# Reading a minibinder's interface with an aldolase-family enzyme

The starting design is a 75-residue minibinder that lays two strands and a helix against its target, a ribulose-5-phosphate 4-epimerase/fuculose-1-phosphate aldolase from Pseudonocardiaceae (possibly one domain of it). Every structure and every effect on binding here is computed, not measured.

Target: MEVDAAGLPTGPGVPSAEAGLHARIAAVSGAGAVVHVHALAPVQAAERWPGGVPLRDLEMLKGFGRAAHDDLVTIPVVQNGQDMRVLGDAFERGYRADTPALIVARHGVYVWGDDLRQARHRLECLEWLLRFVVS

Starting binder: RIEPYTIDILVRDPKTGRLYFARLTVEYDADERPPRDLVIKHEGLEDFTDPDTREALDLLLDQWRLHVRDEAARQ

Modelled complex:
């Protein structure tokens, strides 16, 4: 389904209530793909670190294009809500170009990349890392 | 009981810059051990004509199937 910059359908079709945050992420980051899943480990991690989930000295840091000298990456956490403008504004406040992920507390995780292949790879790595830190 | 699990994606066509949204839903029987994939529903996938994007979707779905099975096995 084709959507506009707000995540609303541009042609015939049923609107998706959740496309608004995807569209905001794409607009702010320039990403070619944004993936969202309701995975358990990200939600568990956000309960433990509601201000952001710290990850250090992990393979995922290389996937973010960071130099080897920065061994701490904090995955932003925002509060869940139905208002896509509020969620989008909260995402944007914590956005860093070197951190292509967002956890929505009690909801799930968003990951993005230049294309779907990169976004998928980042999701796989992030899921593994978050399972590790919550274990 | 049938449980759904969803993947929501947005992709940008690199040629046109147009945005496309899709939802994949996997339904599985939560009462079976081990869980068995029953149905995969695709909403909006007809808009993904790019072969590289479709290949990445297949890989994403395979990864997600393993995740669902792993979660069900932990119950």
């Amino acid at each position: 389904m084709e959507v506009d910059a707000a995540g609303l359908p541009t042609g015939p079709g049923v609107p998706s209530a959740e496309a608004g945050l995807h569209a905001r992420i794409a607009a702010v980051s320039g990403a070619g793909a944004v993936v969202h899943v309701h995975a358990l480990a990200p939600v568990q991690a956000a309960e433990r670190w509601p201000g952001g989930v710290p990850l250090r000295d992990l393979e995922m840091l290389k996937g973010f294009g960071r130099a080897a000298h920065d061994d701490l990456v904090t995955i932003p956490v925002v509060q869940n809500g139905q208002d896509m403008r509020v969620l989008g504004d909260a995402f944007e406040r914590g956005y860093r170009a070197d951190t292509p992920a967002l956890i929505v507390a009690r909801h799930g995780v968003y990951v993005w990349g230049d294309d779907l292949r990169q976004a998928r790879h980042r999701l796989e790595c992030l899921e593994w890392l978050l399972r590790f830190v919550v274990s | 009981r049938i449980e759904p699990y969803t993947i929501d994606i947005l992709v940008r066509d690199p040629k046109t810059g147009r945005l496309y949204f899709a939802r994949l839903t996997v339904e599985y029987d939560a009462d079976e051990r081990p869980p068995r994939d029953l149905v995969i529903k695709h909403e909006g996938l007809e808009d993904f004509t790019d072969p590289d994007t479709r290949e990445a979707l297949d890989l994403l779905l395979d990864q997600w199937r393993l995740h669902v099975r792993d979660e069900a096995a932990r119950q």

The binder's first strand pairs with the target's backbone at G32, V34 and H36, and its second with target M1 and V3. Its helix lies across target V35, V37, L116 and R120. Each mutant is compared with the baseline, the best design so far. Residues belong to the binder unless assigned to the target.

## The helix rim and the target's N-terminus

Q: H67, on the helix, hydrogen-bonds to target R131. What does H to L at position 67 do?

A: Predicted binding is essentially unchanged, and the baseline stays. Leucine only grazes target E127 and R131, so the hydrogen bond appears dispensable.

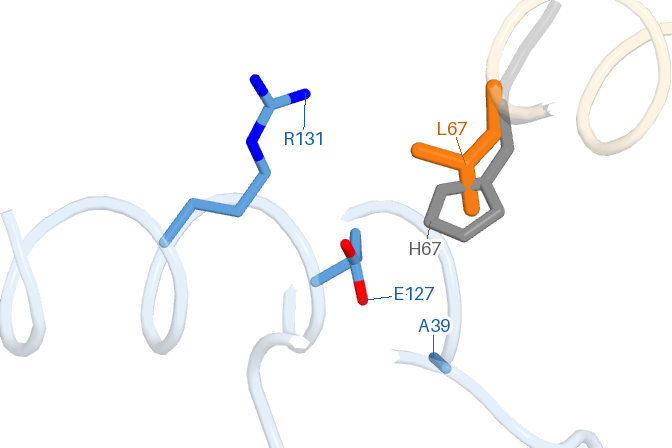
H to L at position 67 near target A39, E127 and R131, with the old side chain gray, the new orange and target residues blue. Throughout, dashed lines are the polar contacts of just the one model drawn; a bond that most other predictions lack is treated as absent in the text.

Q: Y20 rests against target E2, while loop residue D47 touches target M1 and hydrogen-bonds to its backbone. What about Y to L at position 20 with D to G at position 47?

A: The pair is predicted to improve binding and becomes the baseline. Leucine keeps the E2 contact, glycine has no steady partner, and W64 gains contact with target A39. Removing a negative charge near the target's acidic N-terminal stretch may help, but neither replacement can be credited alone.

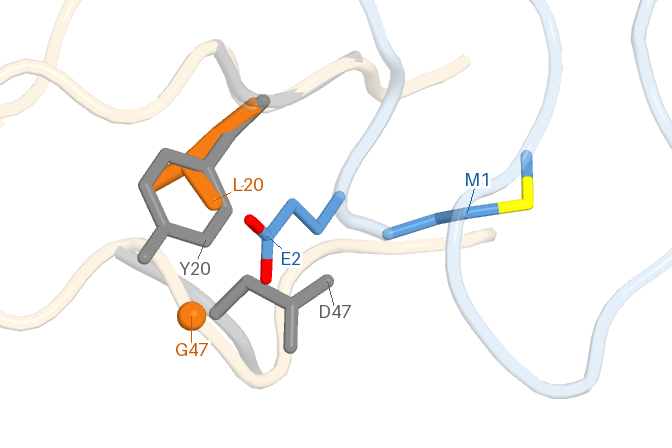
Y to L at position 20 and D to G at position 47, with target M1 and E2.

## Side chains along the strands

Q: L10 nestles against target H22 and A23, and E46 brushes target M1. How does L to K at position 10 fare with E to S at position 46?

A: The calculation strongly disfavors this mutant. Lysine keeps the backbone pairing with target V34 but loses A23, serine has no steady contact, and D8 loses its backbone hydrogen bond to target H22. A charge in leucine's snug site is the likelier cause, though it is not tested separately.

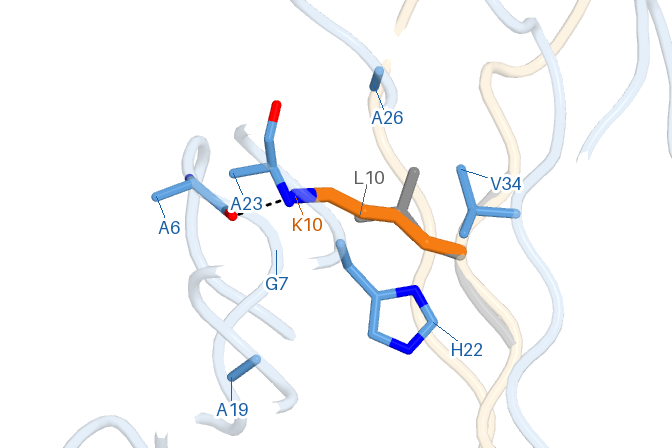
L to K at position 10, with target A19, H22, A23, A26 and V34.

Q: R23 hydrogen-bonds to target S16 and forms a salt bridge with target E18. What follows from R to Y at position 23?

A: Predicted binding is reduced. Tyrosine lies against target M1, P15 and S16 and bonds to the backbone of target V14. These contacts apparently cannot make up for losing a positive charge beside E18.

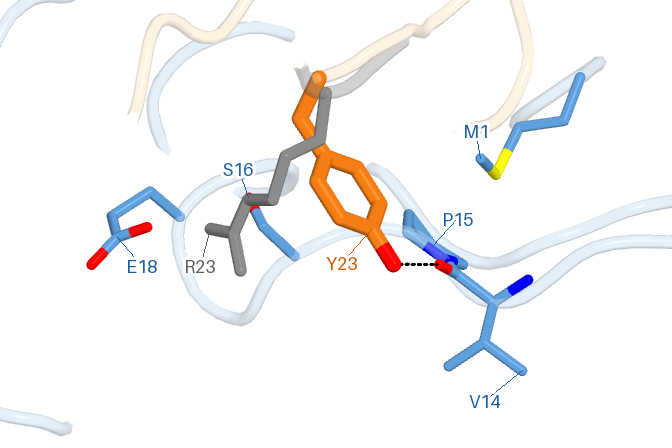
R to Y at position 23, with target M1, V14, P15, S16 and E18.

## Polar contacts on the flanks

Q: E55 forms a salt bridge with target R117. Does E to A at position 55 matter?

A: The calculation finds little difference, so E55 stays. Alanine makes no steady contact, suggesting that the bridge adds little, as is common where water competes for the charges.

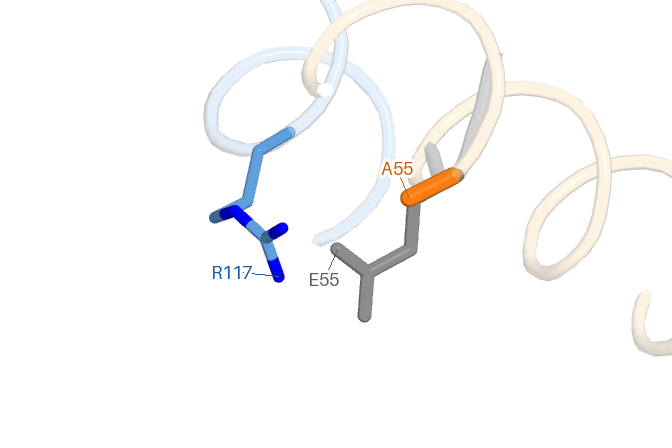
E to A at position 55, with target R117.

Q: L20 leans on target E2. What happens with L to Q at position 20?

A: Predicted binding holds about level, and leucine remains. Glutamine keeps the contact and adds a hydrogen bond to E2's backbone, so the site seems to accept polar and nonpolar side chains alike.

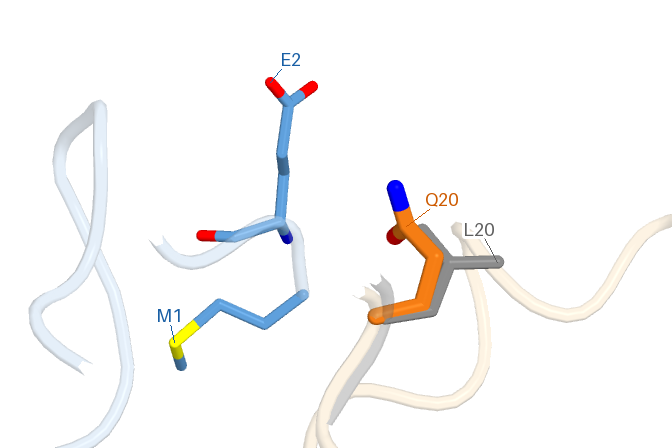
L to Q at position 20, with target M1 and E2.

## The first strand and the helix beside it

Q: I7 sits against target V37, and G44 makes a backbone hydrogen bond with target M1. What of I to F at position 7 with G to L at position 44?

A: Together they are predicted to destabilize the complex greatly. Both contacts survive, and leucine adds contact with M1, so the contacts do not explain the loss. The ring may crowd its site, or the loop may need glycine's flexibility.

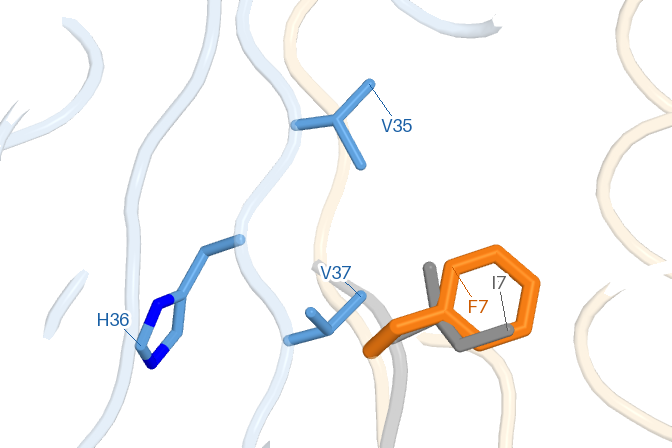
I to F at position 7, with target V35, H36 and V37.

Q: Y5 has no steady contact with the target. What comes of Y to N at position 5?

A: This mutant is favored by the calculation and is carried forward. Asparagine only skims target H38, and a salt bridge between E71 and target R131 disappears. A small polar residue may suit this strand end, but the contacts offer no clear reason.

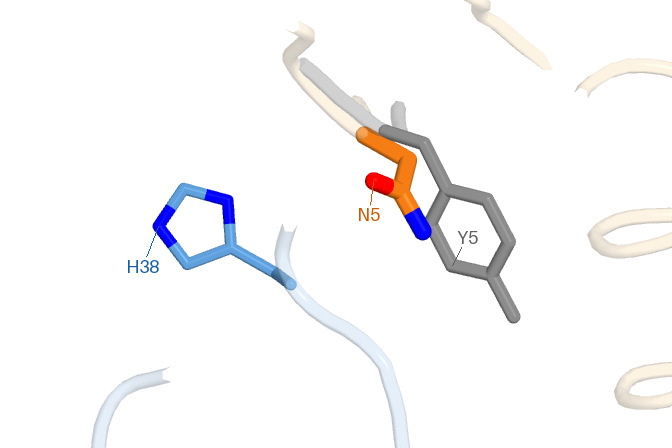
Y to N at position 5, with target H38.

Q: I7 meets target V37, and R18 forms a salt bridge with target E2. How does I to Y at position 7 do with R to H at position 18?

A: Predicted binding falls sharply. Tyrosine touches target V35 and V37, while L60 and W64 lose their respective contacts with those valines. Histidine holds E2 by a hydrogen bond instead of a salt bridge. The ring may wedge the helix away, though either replacement could be responsible.

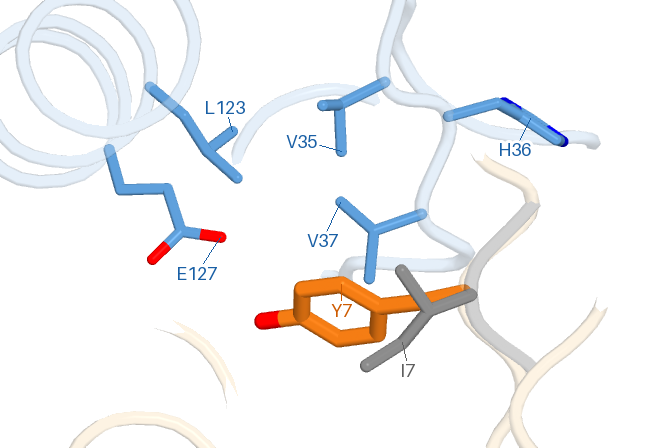
I to Y at position 7, with target V35, H36, V37, L123 and E127.

Q: E55 pairs with target R117, and E71 lightly touches target L40. What about E to Y at position 55 with E to F at position 71?

A: The combination is predicted to impair binding. Neither ring finds a steady partner, and T6 loses a hydrogen bond to target H38. Since alanine was tolerated at 55, suspicion leans toward position 71, although tyrosine could carry its own cost.

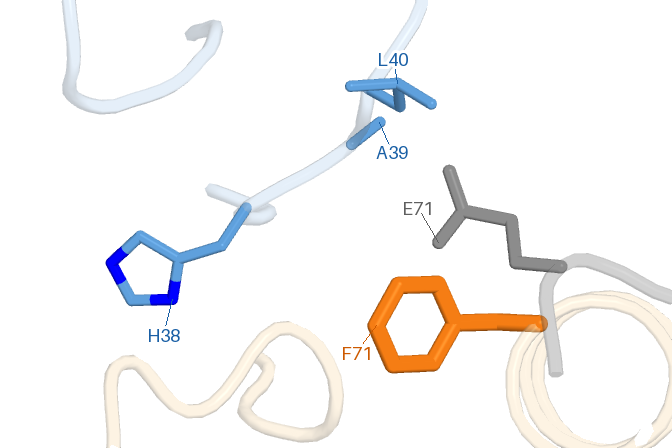
E to F at position 71, with target H38, A39 and L40.

Q: With I7 against target V37, what does I to A at position 7 do alone?

A: It is disfavored by the calculation. Alanine scarcely reaches target H36 and V37, probably leaving a gap. Taken with the aromatic mutants, this suggests a site sized for a medium hydrophobic side chain.

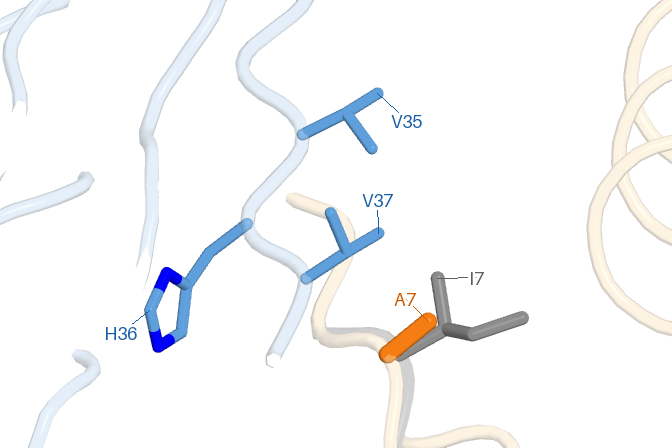
I to A at position 7, with target V35, H36 and V37.

Q: P4 makes no steady target contact. What is the effect of P to R at position 4?

A: The replacement is predicted to stabilize the complex and joins the baseline. Arginine has no steady partner either, so contacts cannot account for the gain. Removing proline may let the strand take a better shape.

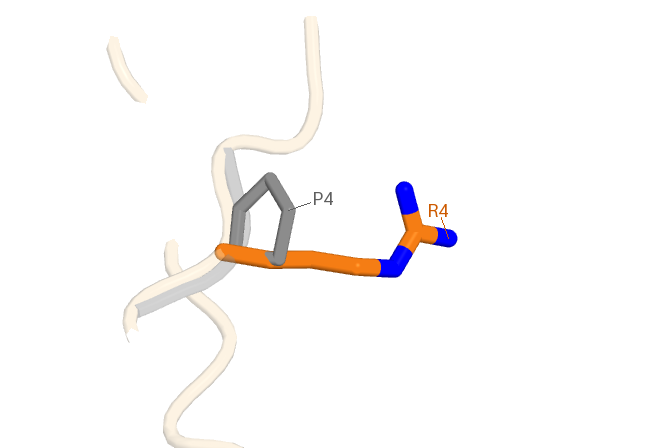
P to R at position 4, with no target residue close enough to draw.

Q: In this baseline, E71 touches target L40, hydrogen-bonds to its backbone and lies near the like charge of target E127. What about E to P at position 71?

A: Predicted binding is reduced. Proline makes no steady contact, and T6 loses its backbone bond to target H38. Losing the L40 contact may matter, as may proline's tendency to disrupt helices.

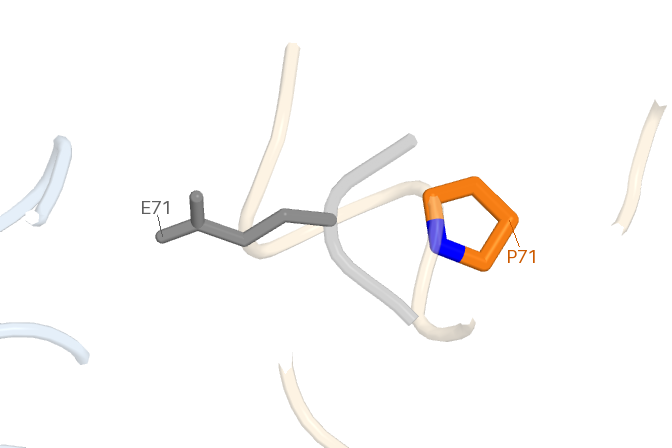
E to P at position 71, with the old binder laid onto the new pose and no target residue close enough to draw.

Q: D8 bonds to target S16, H22 and H36, but sits near negatively charged target E18. What does D to N at position 8 bring?

A: Predicted binding hardly moves, so aspartate stays. Asparagine keeps the H22 and H36 contacts and hydrogen-bonds to E18, while both it and R23 lack the former bonds to S16. Relief of the repulsion may be offset by those losses.

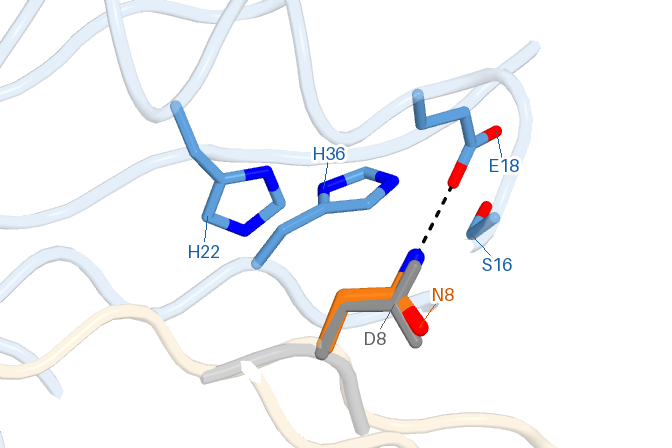
D to N at position 8, with target S16, E18, H22 and H36.

Q: N5 now hydrogen-bonds to the backbone of target H38, and H67 rests against target E127. How does N to L at position 5 fare with H to L at position 67?

A: The pair is predicted to destabilize the complex. L5 only brushes H38, L67 only brushes target R131, and the bonds of T6 and E71 to target H38 and L40 are weakened or lost. Leucine at 67 was neutral in an earlier background, which points tentatively to position 5.

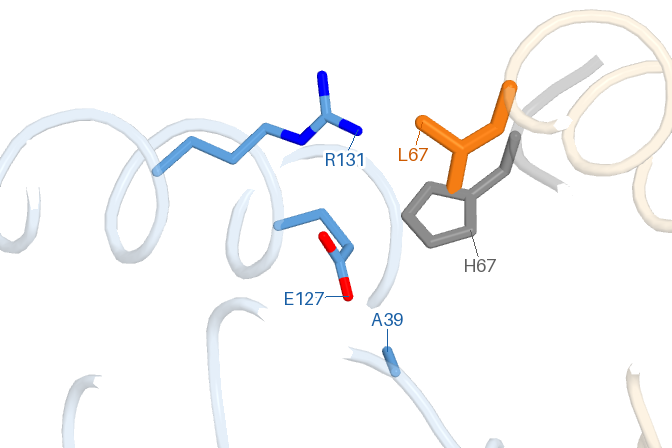
H to L at position 67, with target A39, E127 and R131.

## Nonpolar contacts across strands and helix

Q: L19 pairs with and lies against target V3, while L60 contacts target V35 and R120. What about L to F at position 19 with L to I at position 60?

A: The calculation disfavors this mutant. Phenylalanine keeps the backbone pairing but turns toward target A26 and G32, and isoleucine trades V35 for target L116. Leucine's shape may fit better at either site or both.

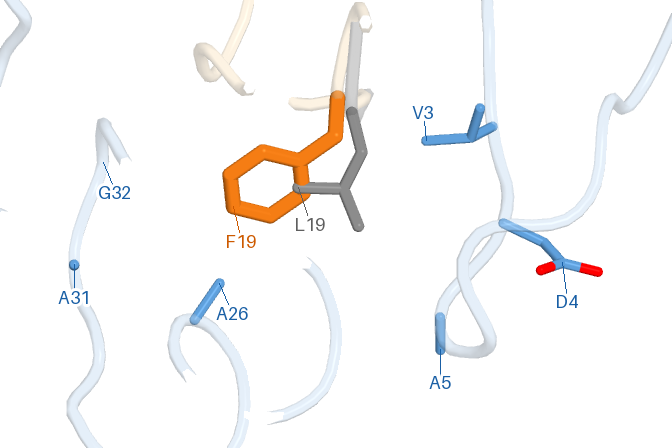
L to F at position 19, with target V3, A26, A31 and G32.

Q: I9 grazes target H22, V34 and L116, and R74 lies near the like charge of target R131. What follows from I to V at position 9 with R to V at position 74?

A: Predicted binding is about the same, and neither replacement is kept. V9 settles against L116, while V74 has no steady contact. The repulsion seems minor, unless the replacements offset each other.

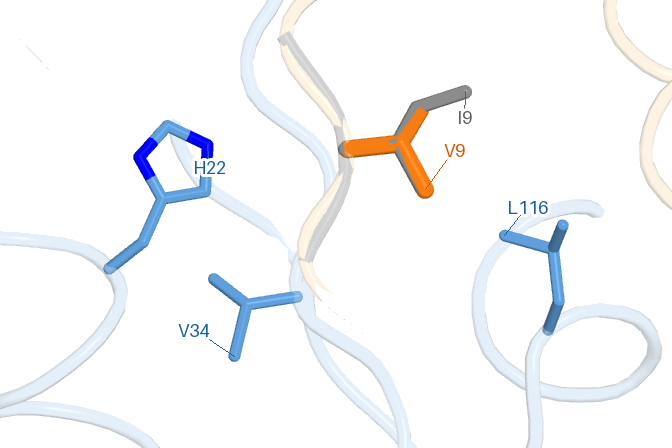
I to V at position 9, with target H22, V34 and L116.

## What this target wants

The best design carries P to R at position 4, Y to N at position 5, Y to L at position 20 and D to G at position 47. Its predicted binding is greatly improved over the start, and its modelled interface is confident.

Final binder: RIERNTIDILVRDPKTGRLLFARLTVEYDADERPPRDLVIKHEGLEGFTDPDTREALDLLLDQWRLHVRDEAARQ

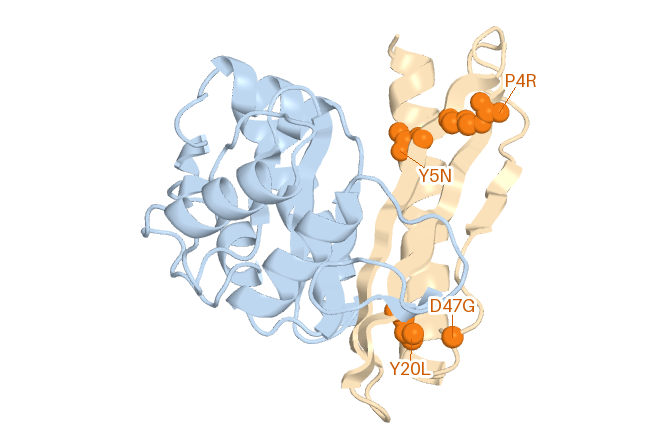
The final complex, with the target pale blue, the binder pale orange and side chains that differ from the start as orange spheres.

The predictions favor keeping the backbone pairing through D8, L10, R12, L19, F21 and G44, supported by well-fitted hydrophobic side chains. Isoleucine suits position 7 against target V37, and the leucines at 10, 19 and 60 appear worth keeping, though they were changed only in double mutants. F21 and W64 make broad contacts but were never varied.

Among polar sites, the calculation prefers arginine at 23 near target S16 and E18, asparagine at 5 beside target H38, and glutamate at 71 beside target L40. Arginine is favored over proline at 4, while positions 8, 20, 55 and 67 tolerate some change.

The predictions argue against alanine at 7, tyrosine at 23 and proline at 71. From paired replacements, they also caution against rings at 7, charge at 10, bulk at 44 and loss of arginine at 18.